The target was the rhodanese domain-containing protein CG4456-like, from Pterygota.

Target sequence: MPTEIGPDHHLSYDDIVKLTKAKQIYLIDVREPQELKESGELPESVNIPLKDVSKALGELSDSEFQKKYNATKPGLDAPLVFSCRAGGRSLKALQTALELGYTKAKHYKGGFMDWEQHTKSKNS

Starting minibinder: SIYSMIKEILERMIRRLRRRIYRLARNRSPRNDREIRRIRKLLLILFKIYRAVQEEEERERRRQQ

Predicted complex (target, then binder):
């Protein structure tokens, strides 16, 4: 009985903006660091490339996580939200997090592509 | 079927391990944190096995059609 991922696990742009302002989100960007350098970052996100998610959340101690990512390791009840460029990688990260016991995990389905589109239209 | 029986066993193991993680997380300590990490490694292995059983079940179903 693996957890089925469905609409309840998807967040929109408006959800990300609202939850970030309320400080009710733990945002993890699973893109490679070069992508963040070239395209930009989501606000207050922690960058954990997809290949590292299993170790970062499942194996690192709190102190090791803090040292590597300069962020507090999320507790099991944390409202994790995974993001990538277009939703594929973040869906895989979400599945891993649910398997590790992070039952409140979700993903930003539109990813950084959607973020750019919304923020560019506001800042033009 | 044998695939259903194996999946049920794995599901029971996964449920027990998830419950144990939550109990340990309510009483944080260095020892309990190490145990949580050990259990998480086991869970990832069990989910890999579960997916492999599903794939083999699907292959067997196709052969019988």
């Amino acid at each position: 009985m693996p957890t089925e991922i469905g609409p309840d696990h998807h967040l929109s742009y408006d959800d990300i903006v609202k939850l970030t302002k309320a400080k009710q989100i733990y945002l993890i960007d699973v893109r490679e660091p070069q992508e963040l350098k070239e395209s930009g970052e989501l606000p207050e996100s922690v960058n954990i490339p997809l290949k590292d998610v299993s170790k970062a959340l499942g194996e690192l101690s709190d102190s090791e996580f803090q040292k590597k990512y300069n962020a507090t390791k999320p507790g099991l009840d944390a409202p994790l939200v995974f993001s990538c460029r277009a939703g594929g990688r973040s869906l895989k990260a979400l599945q891993t997090a649910l398997e590790l016991g992070y039952t409140k995990a979700k993903h930003y389905k539109g990813g950084f592509m959607d973020w750019e589109q919304h923020t560019k239209s506001k800042n033009s | 079927s044998i695939y259903s029986m194996i999946k049920e066993i794995l599901e029971r193991m996964i449920r027990r391990l998830r419950r144990r993680i939550y109990r340990l997380a309510r009483n944080r300590s260095p020892r309990n944190d190490r145990e949580i990490r050990r259990i998480r490694k086991l869970l990832l292995i069990l989910f890999k096995i579960y997916r492999a059983v599903q794939e083999e079940e699907e292959r067997e179903r196709r052969r019988q059609q």

All structures and changes in binding described here were predicted by computation, and none was measured.

## Step 1: R18K

Carrying R18K, the binder formed a far stronger predicted interaction with the target than the starting design did. In the binder's first helix, Arg18 had hydrogen-bonded to the backbone of target Leu98. Lysine kept that bond and also settled against target Glu99, so its slimmer, still positive side chain may have fitted better beside the acidic residue. This variant became the incumbent.

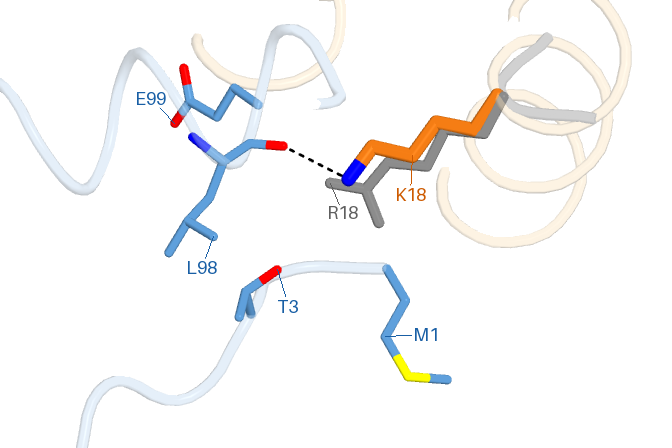
R18K is shown with target Met1, Thr3, Leu98 and Glu99, with the old side chain in gray, the new one in orange and the target's residues in blue. Throughout, dashed lines are the polar contacts of just the one model drawn; only those that persist from model to model count as bonds in the text.

## Step 2: L44F

Where L44F was made, predicted affinity fell steeply. Leu44, in the binder's second helix, had rested against target Leu100, whereas the phenylalanine variant could not be placed reliably on the target. Both side chains are hydrophobic, which suggests that the ring's size or shape was the problem. Leu44 stayed.

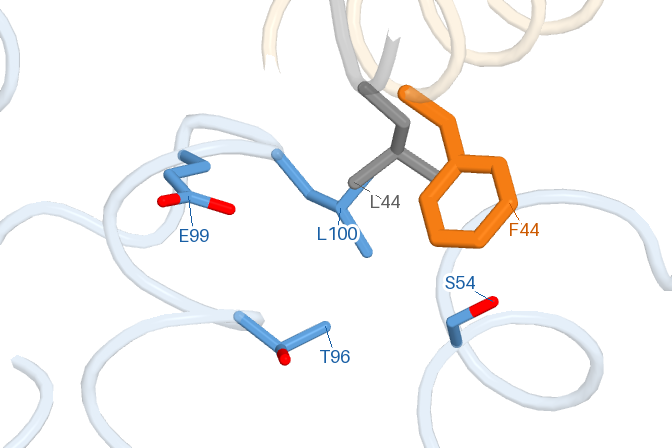
L44F is shown with target Ser54, Thr96, Glu99 and Leu100.

## Step 3: E11N

Modelled in complex with the target, the E11N variant seemed to bind about as well as the incumbent. Glu11, in the binder's first helix, had lain against target Met1 and Pro2. The shorter, neutral asparagine reached only Met1, so neither the charge nor the Pro2 contact appeared important. The swap was not kept.

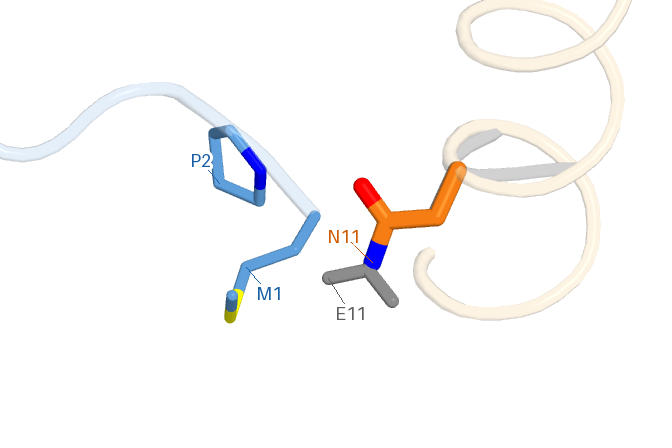
E11N is shown with target Met1 and Pro2.

## Step 4: Y22D

The Y22D variant was expected to bind much less strongly than the incumbent. Tyr22, in the binder's first helix, had leaned on target Leu76 and hydrogen-bonded to the backbone of target Gly101. Aspartate lost the bond and only grazed Leu76. A short, charged side chain was probably a poor substitute for a ring beside that hydrophobic residue, and the swap was dropped.

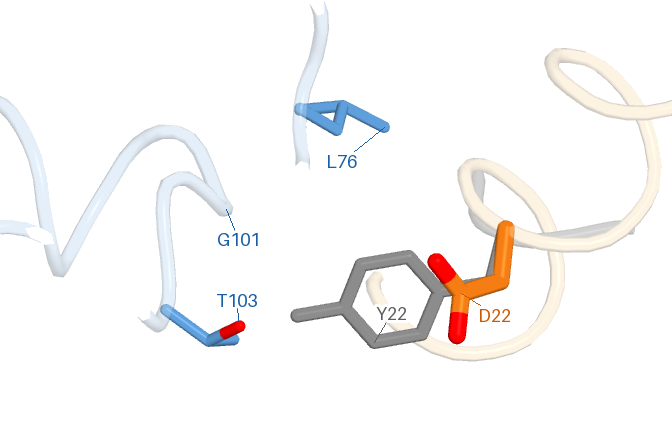
Y22D is shown with target Leu76, Gly101 and Thr103.

## Step 5: R37L

Between R37L and the incumbent, a large advantage in predicted binding went to the incumbent. Arg37, in the binder's second helix, had lain along target Glu59 and Ser61. Leucine met target Glu59 and Leu60, but offered neither charge nor hydrogen bonding, which may have suited this largely polar patch badly. Arg37 was retained.

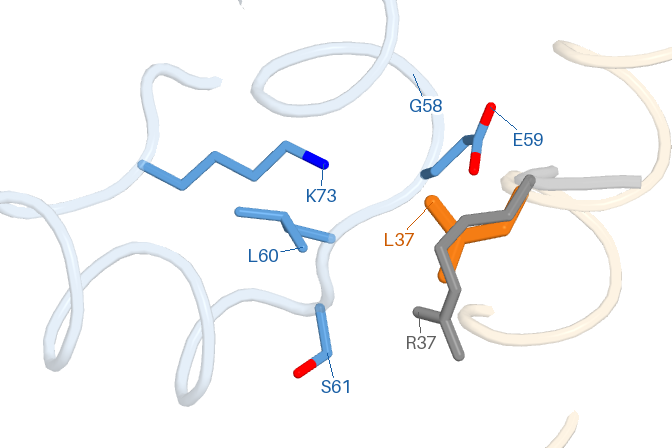
R37L is shown with target Gly58, Glu59, Leu60, Ser61 and Lys73.

## Step 6: K18N

With K18N, the binder's modelled interaction was far weaker than the incumbent's. Binder Lys18 had bonded to the backbone of target Leu98 and touched target Glu99, but with asparagine no dependable arrangement of the complex emerged. Since both arginine and lysine had made that bond, the position likely needed length, positive charge or both. Lys18 stayed.

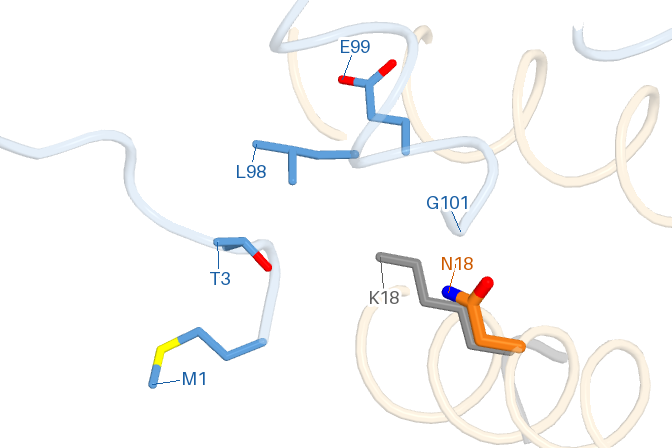
K18N is shown with target Met1, Thr3, Leu98, Glu99 and Gly101.

## Step 7: R40Q

When R40Q was introduced, computed affinity climbed far above the incumbent's. Arg40, in the binder's second helix, had hydrogen-bonded to target Tyr102 and the backbones of Leu57 and Leu100, while pressing against target Gly58, Leu100 and Tyr102. It had also held its positive charge close to that of target Lys73.

Neutral glutamine kept only the backbone bond and packing with Leu100. Relief from charge repulsion plausibly outweighed the lost contacts, a reminder that a well-connected residue can still carry a cost. The variant, now R18K/R40Q, became the incumbent.

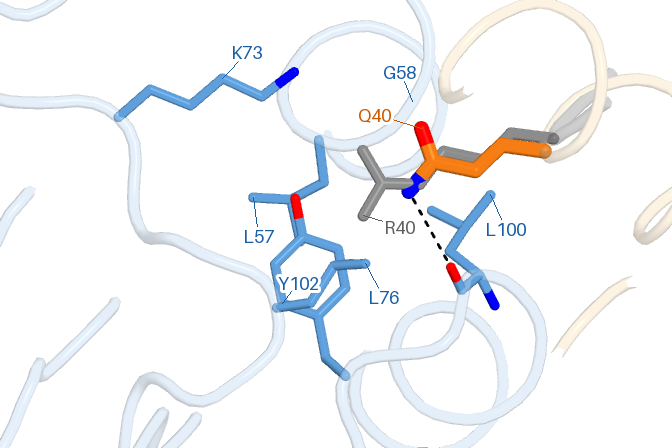
R40Q is shown with target Leu57, Gly58, Lys73, Leu76, Leu100 and Tyr102.

## Step 8: R15W

In the modelled complex, the R15W variant seemed little different from the incumbent as a binder. Arg15, in the binder's first helix, had only brushed target Met1, and tryptophan did no more. The large ring apparently found no additional surface to cover, and it was not carried forward.

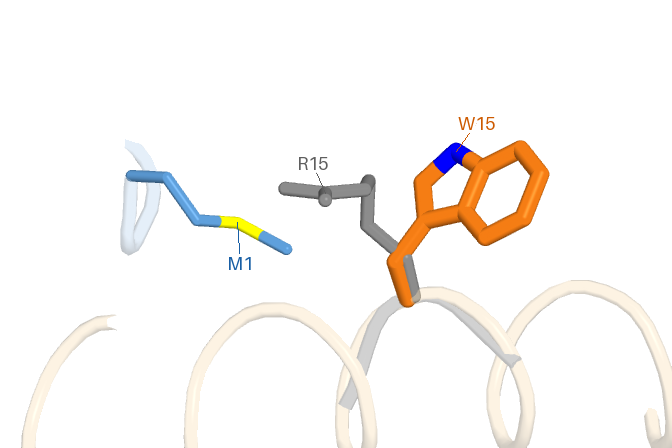
R15W is shown with target Met1.

## Step 9: R37H

The R37H variant was predicted to bind about as strongly as the incumbent. Binder Arg37 had contacted target Glu59 and Ser61. Histidine sat against target Gly58 and Glu59, hydrogen-bonding to the Glu59 backbone and to target Lys73. Elsewhere, a close approach between the negative charges of binder Asp33 and target Asp62 disappeared.

These changes brought no clear gain, though histidine's polarity may explain why it was tolerated where leucine had not been. The incumbent kept Arg37.

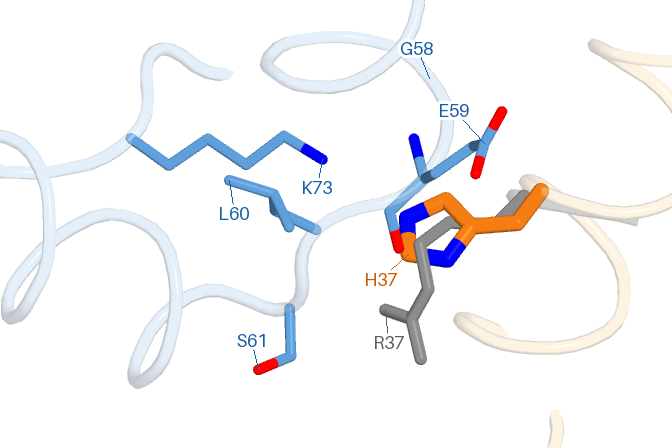
R37H is shown with target Gly58, Glu59, Leu60, Ser61 and Lys73.

## Step 10: Y22H/I45L/F47Y

Set against the incumbent, Y22H/I45L/F47Y had the advantage in predicted binding. Binder His22 preserved tyrosine's contacts with target Leu76 and Gly101, including the backbone hydrogen bond, but gave up target Thr103. In the binder's second helix, neither isoleucine nor leucine at position 45 touched the target consistently, and Tyr47 lay against target Pro2 and Glu99 as phenylalanine had. Binder Lys18 also regained its contact with Glu99, which had lapsed in the incumbent.

These small shifts did not clearly explain the gain, and no single swap could be credited. All three passed into the new incumbent.

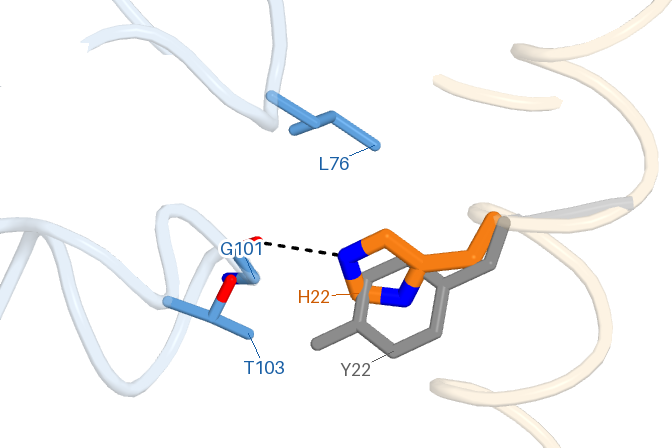
Y22H is shown with target Leu76, Gly101 and Thr103.

## Step 11: E11A/R15D/Y47H

Carrying E11A/R15D/Y47H, the binder formed a predicted interaction that roughly matched the incumbent's. Binder Glu11 had rested on target Met1 and bonded to its backbone, while alanine only skimmed Met1 and Pro2. Binder Asp15 lost arginine's faint contact with Met1, and His47 kept tyrosine's place against target Pro2 and Glu99. Binder His22 also stopped packing against target Gly101. The tie suggested that the Met1 contacts mattered little and that position 47 could accept another ring. None of the swaps was kept.

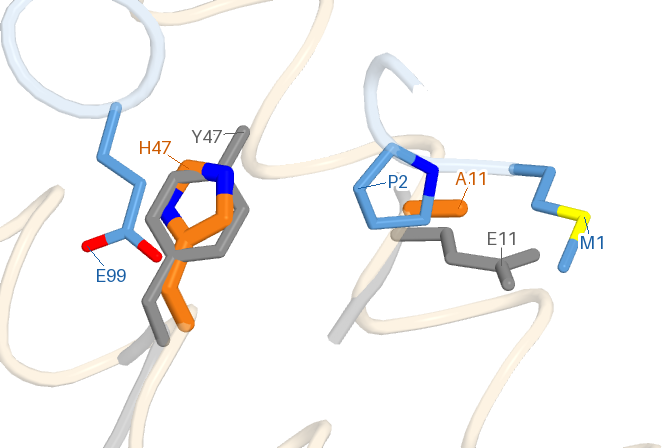
Y47H and E11A are shown with target Met1, Pro2 and Glu99.

## Step 12: E11Q/K18E/L43Y

Where E11Q/K18E/L43Y was made, predicted affinity dropped sharply. In the incumbent, Glu11 had engaged target Met1, Lys18 had held target Leu98 and Glu99, and Leu43 in the second helix had just reached Glu99. The variant's position on the target was too uncertain to assign new contacts. Repulsion between binder Glu18 and target Glu99 was a plausible cause, given that position's earlier sensitivity, but the three swaps were not separated. The incumbent stood.

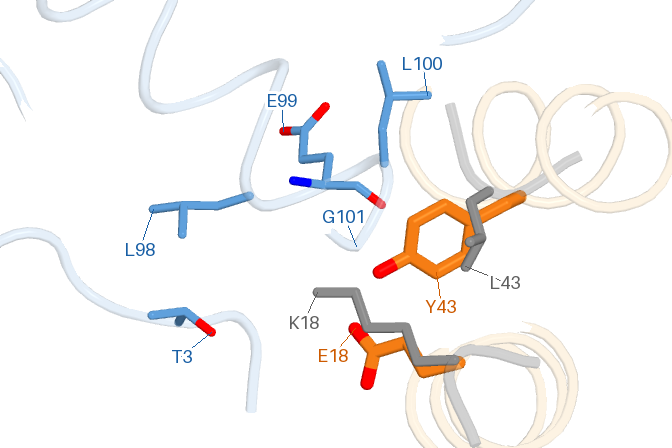
K18E and L43Y are shown with target Thr3, Leu98, Glu99, Leu100 and Gly101, with the variant laid onto the incumbent's pose.

## Step 13: E11A

Modelled with the target, the variant with E11A alone seemed about as good a binder as the incumbent. Alanine gave up glutamate's backbone bond and packing with target Met1 and made no lasting contact of its own. Binder His22 again lost its packing against target Gly101. As with E11N, the side chain at position 11 appeared to contribute little, even though it could form a hydrogen bond. Glu11 remained.

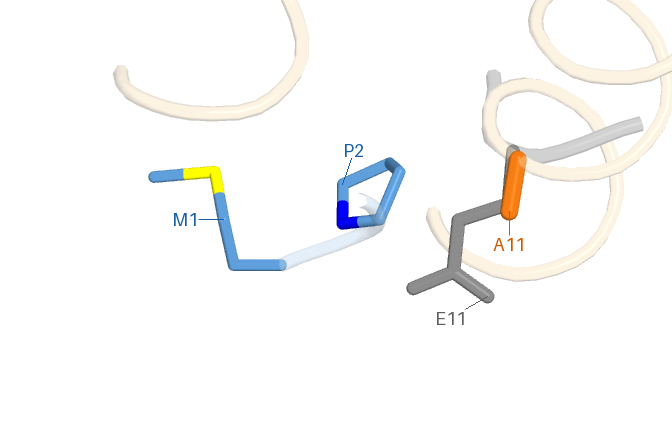
E11A is shown with target Met1 and Pro2.

## Step 14: K41N/L43M/L44Y

The K41N/L43M/L44Y variant was expected to bind far less strongly than the incumbent. All three swaps lay in the binder's second helix. Asn41 traded lysine's packing against target Glu59 for glancing contact with Gly58 and Glu59. Met43 reached target Leu100, where leucine had only brushed Glu99. Tyr44 lost leucine's close fit with target Leu100, merely grazing it along with Ser54, Thr96 and Glu99. Binder His22 also eased off target Gly101.

The result echoed L44F and suggested again that a ring fitted poorly at position 44, although the other swaps may have contributed. All three were discarded.

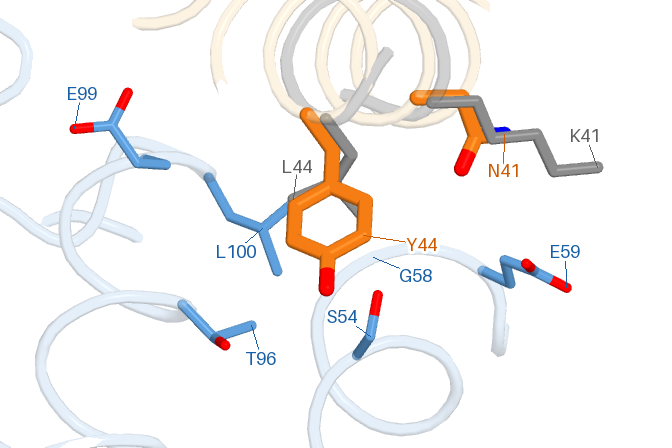
L44Y and K41N are shown with target Ser54, Gly58, Glu59, Thr96, Glu99 and Leu100.

## Step 15: K41R

K41R and the incumbent were roughly tied in predicted binding. Binder Lys41 had rested against target Glu59, whereas arginine made only light contact with target Gly58 and Glu59. Either close packing mattered little here, or a positive charge near the glutamate was enough. Lys41 stayed.

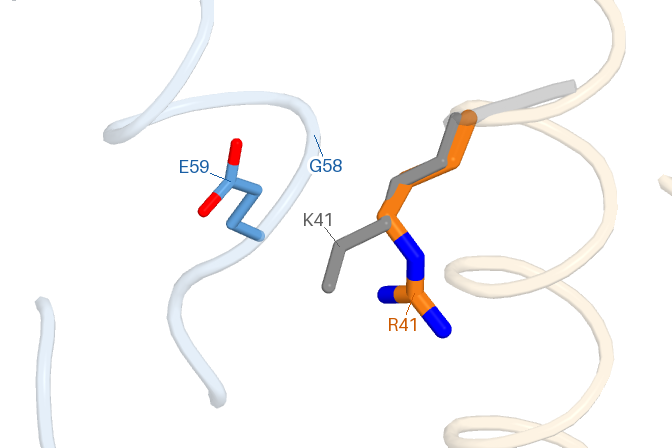
K41R is shown with target Gly58 and Glu59.

## Step 16: H22T/L44K/R51K

With H22T/L44K/R51K, the binder's computed interaction was much weaker than the incumbent's. Binder Thr22 lost histidine's hold on target Leu76 and Gly101. Binder Lys44 still met target Leu100, and added a salt bridge to target Glu59 as well as packing and hydrogen bonds with target Ser54. Further along the binder's second helix, Lys51 preserved arginine's salt bridge to target Glu99.

Losing the ring at position 22, or placing a charge beside hydrophobic Leu100, may have cost more than the new polar contacts returned. The causes could not be separated, and the variant was set aside.

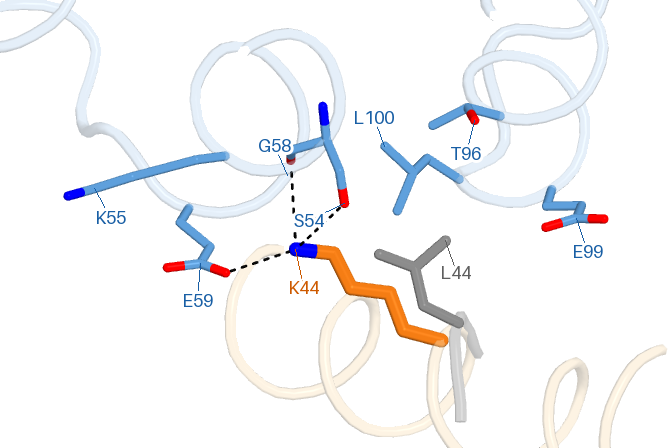
L44K is shown with target Ser54, Lys55, Gly58, Glu59, Thr96, Glu99 and Leu100.

## The final design

The best design of the series carried R18K/Y22H/R40Q/I45L/F47Y. It had a confidently modelled interface and was predicted to bind far more strongly than the start.

Final sequence: SIYSMIKEILERMIRRLKRRIHRLARNRSPRNDREIRRIQKLLLLLYKIYRAVQEEEERERRRQQ

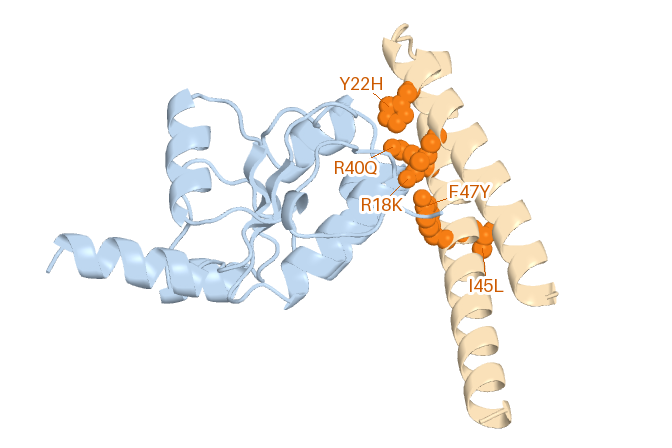
The whole final complex is shown with the target in pale blue, the binder in pale orange and the side chains that differ from the start as orange spheres.

The predictions favored a binder anchored on the target's stretch from Leu98 to Gly101 and on nearby Leu76. That meant lysine at binder position 18 to reach Leu98 and Glu99, neutral glutamine at 40 to bond to the Leu100 backbone, and leucine at 44 to lie against Leu100. They also favored a hydrogen-bonding ring, histidine or tyrosine, at 22, and arginine or histidine at 37 beside target Glu59.

Around this core, binder position 47 accepted several rings, 41 accepted lysine or arginine, and 11 and 15 were tolerant. Binder Ile21 and Tyr50 contacted target Leu76 and Pro2, respectively, while binder Arg28 and Arg51 formed salt bridges with target Asp62 and Glu99, though none of these four was changed alone.

The predictions argued against a short or acidic side chain at binder position 18, a small one at 22, leucine at 37, arginine at 40 near target Lys73, and an aromatic ring or possibly a charge at 44.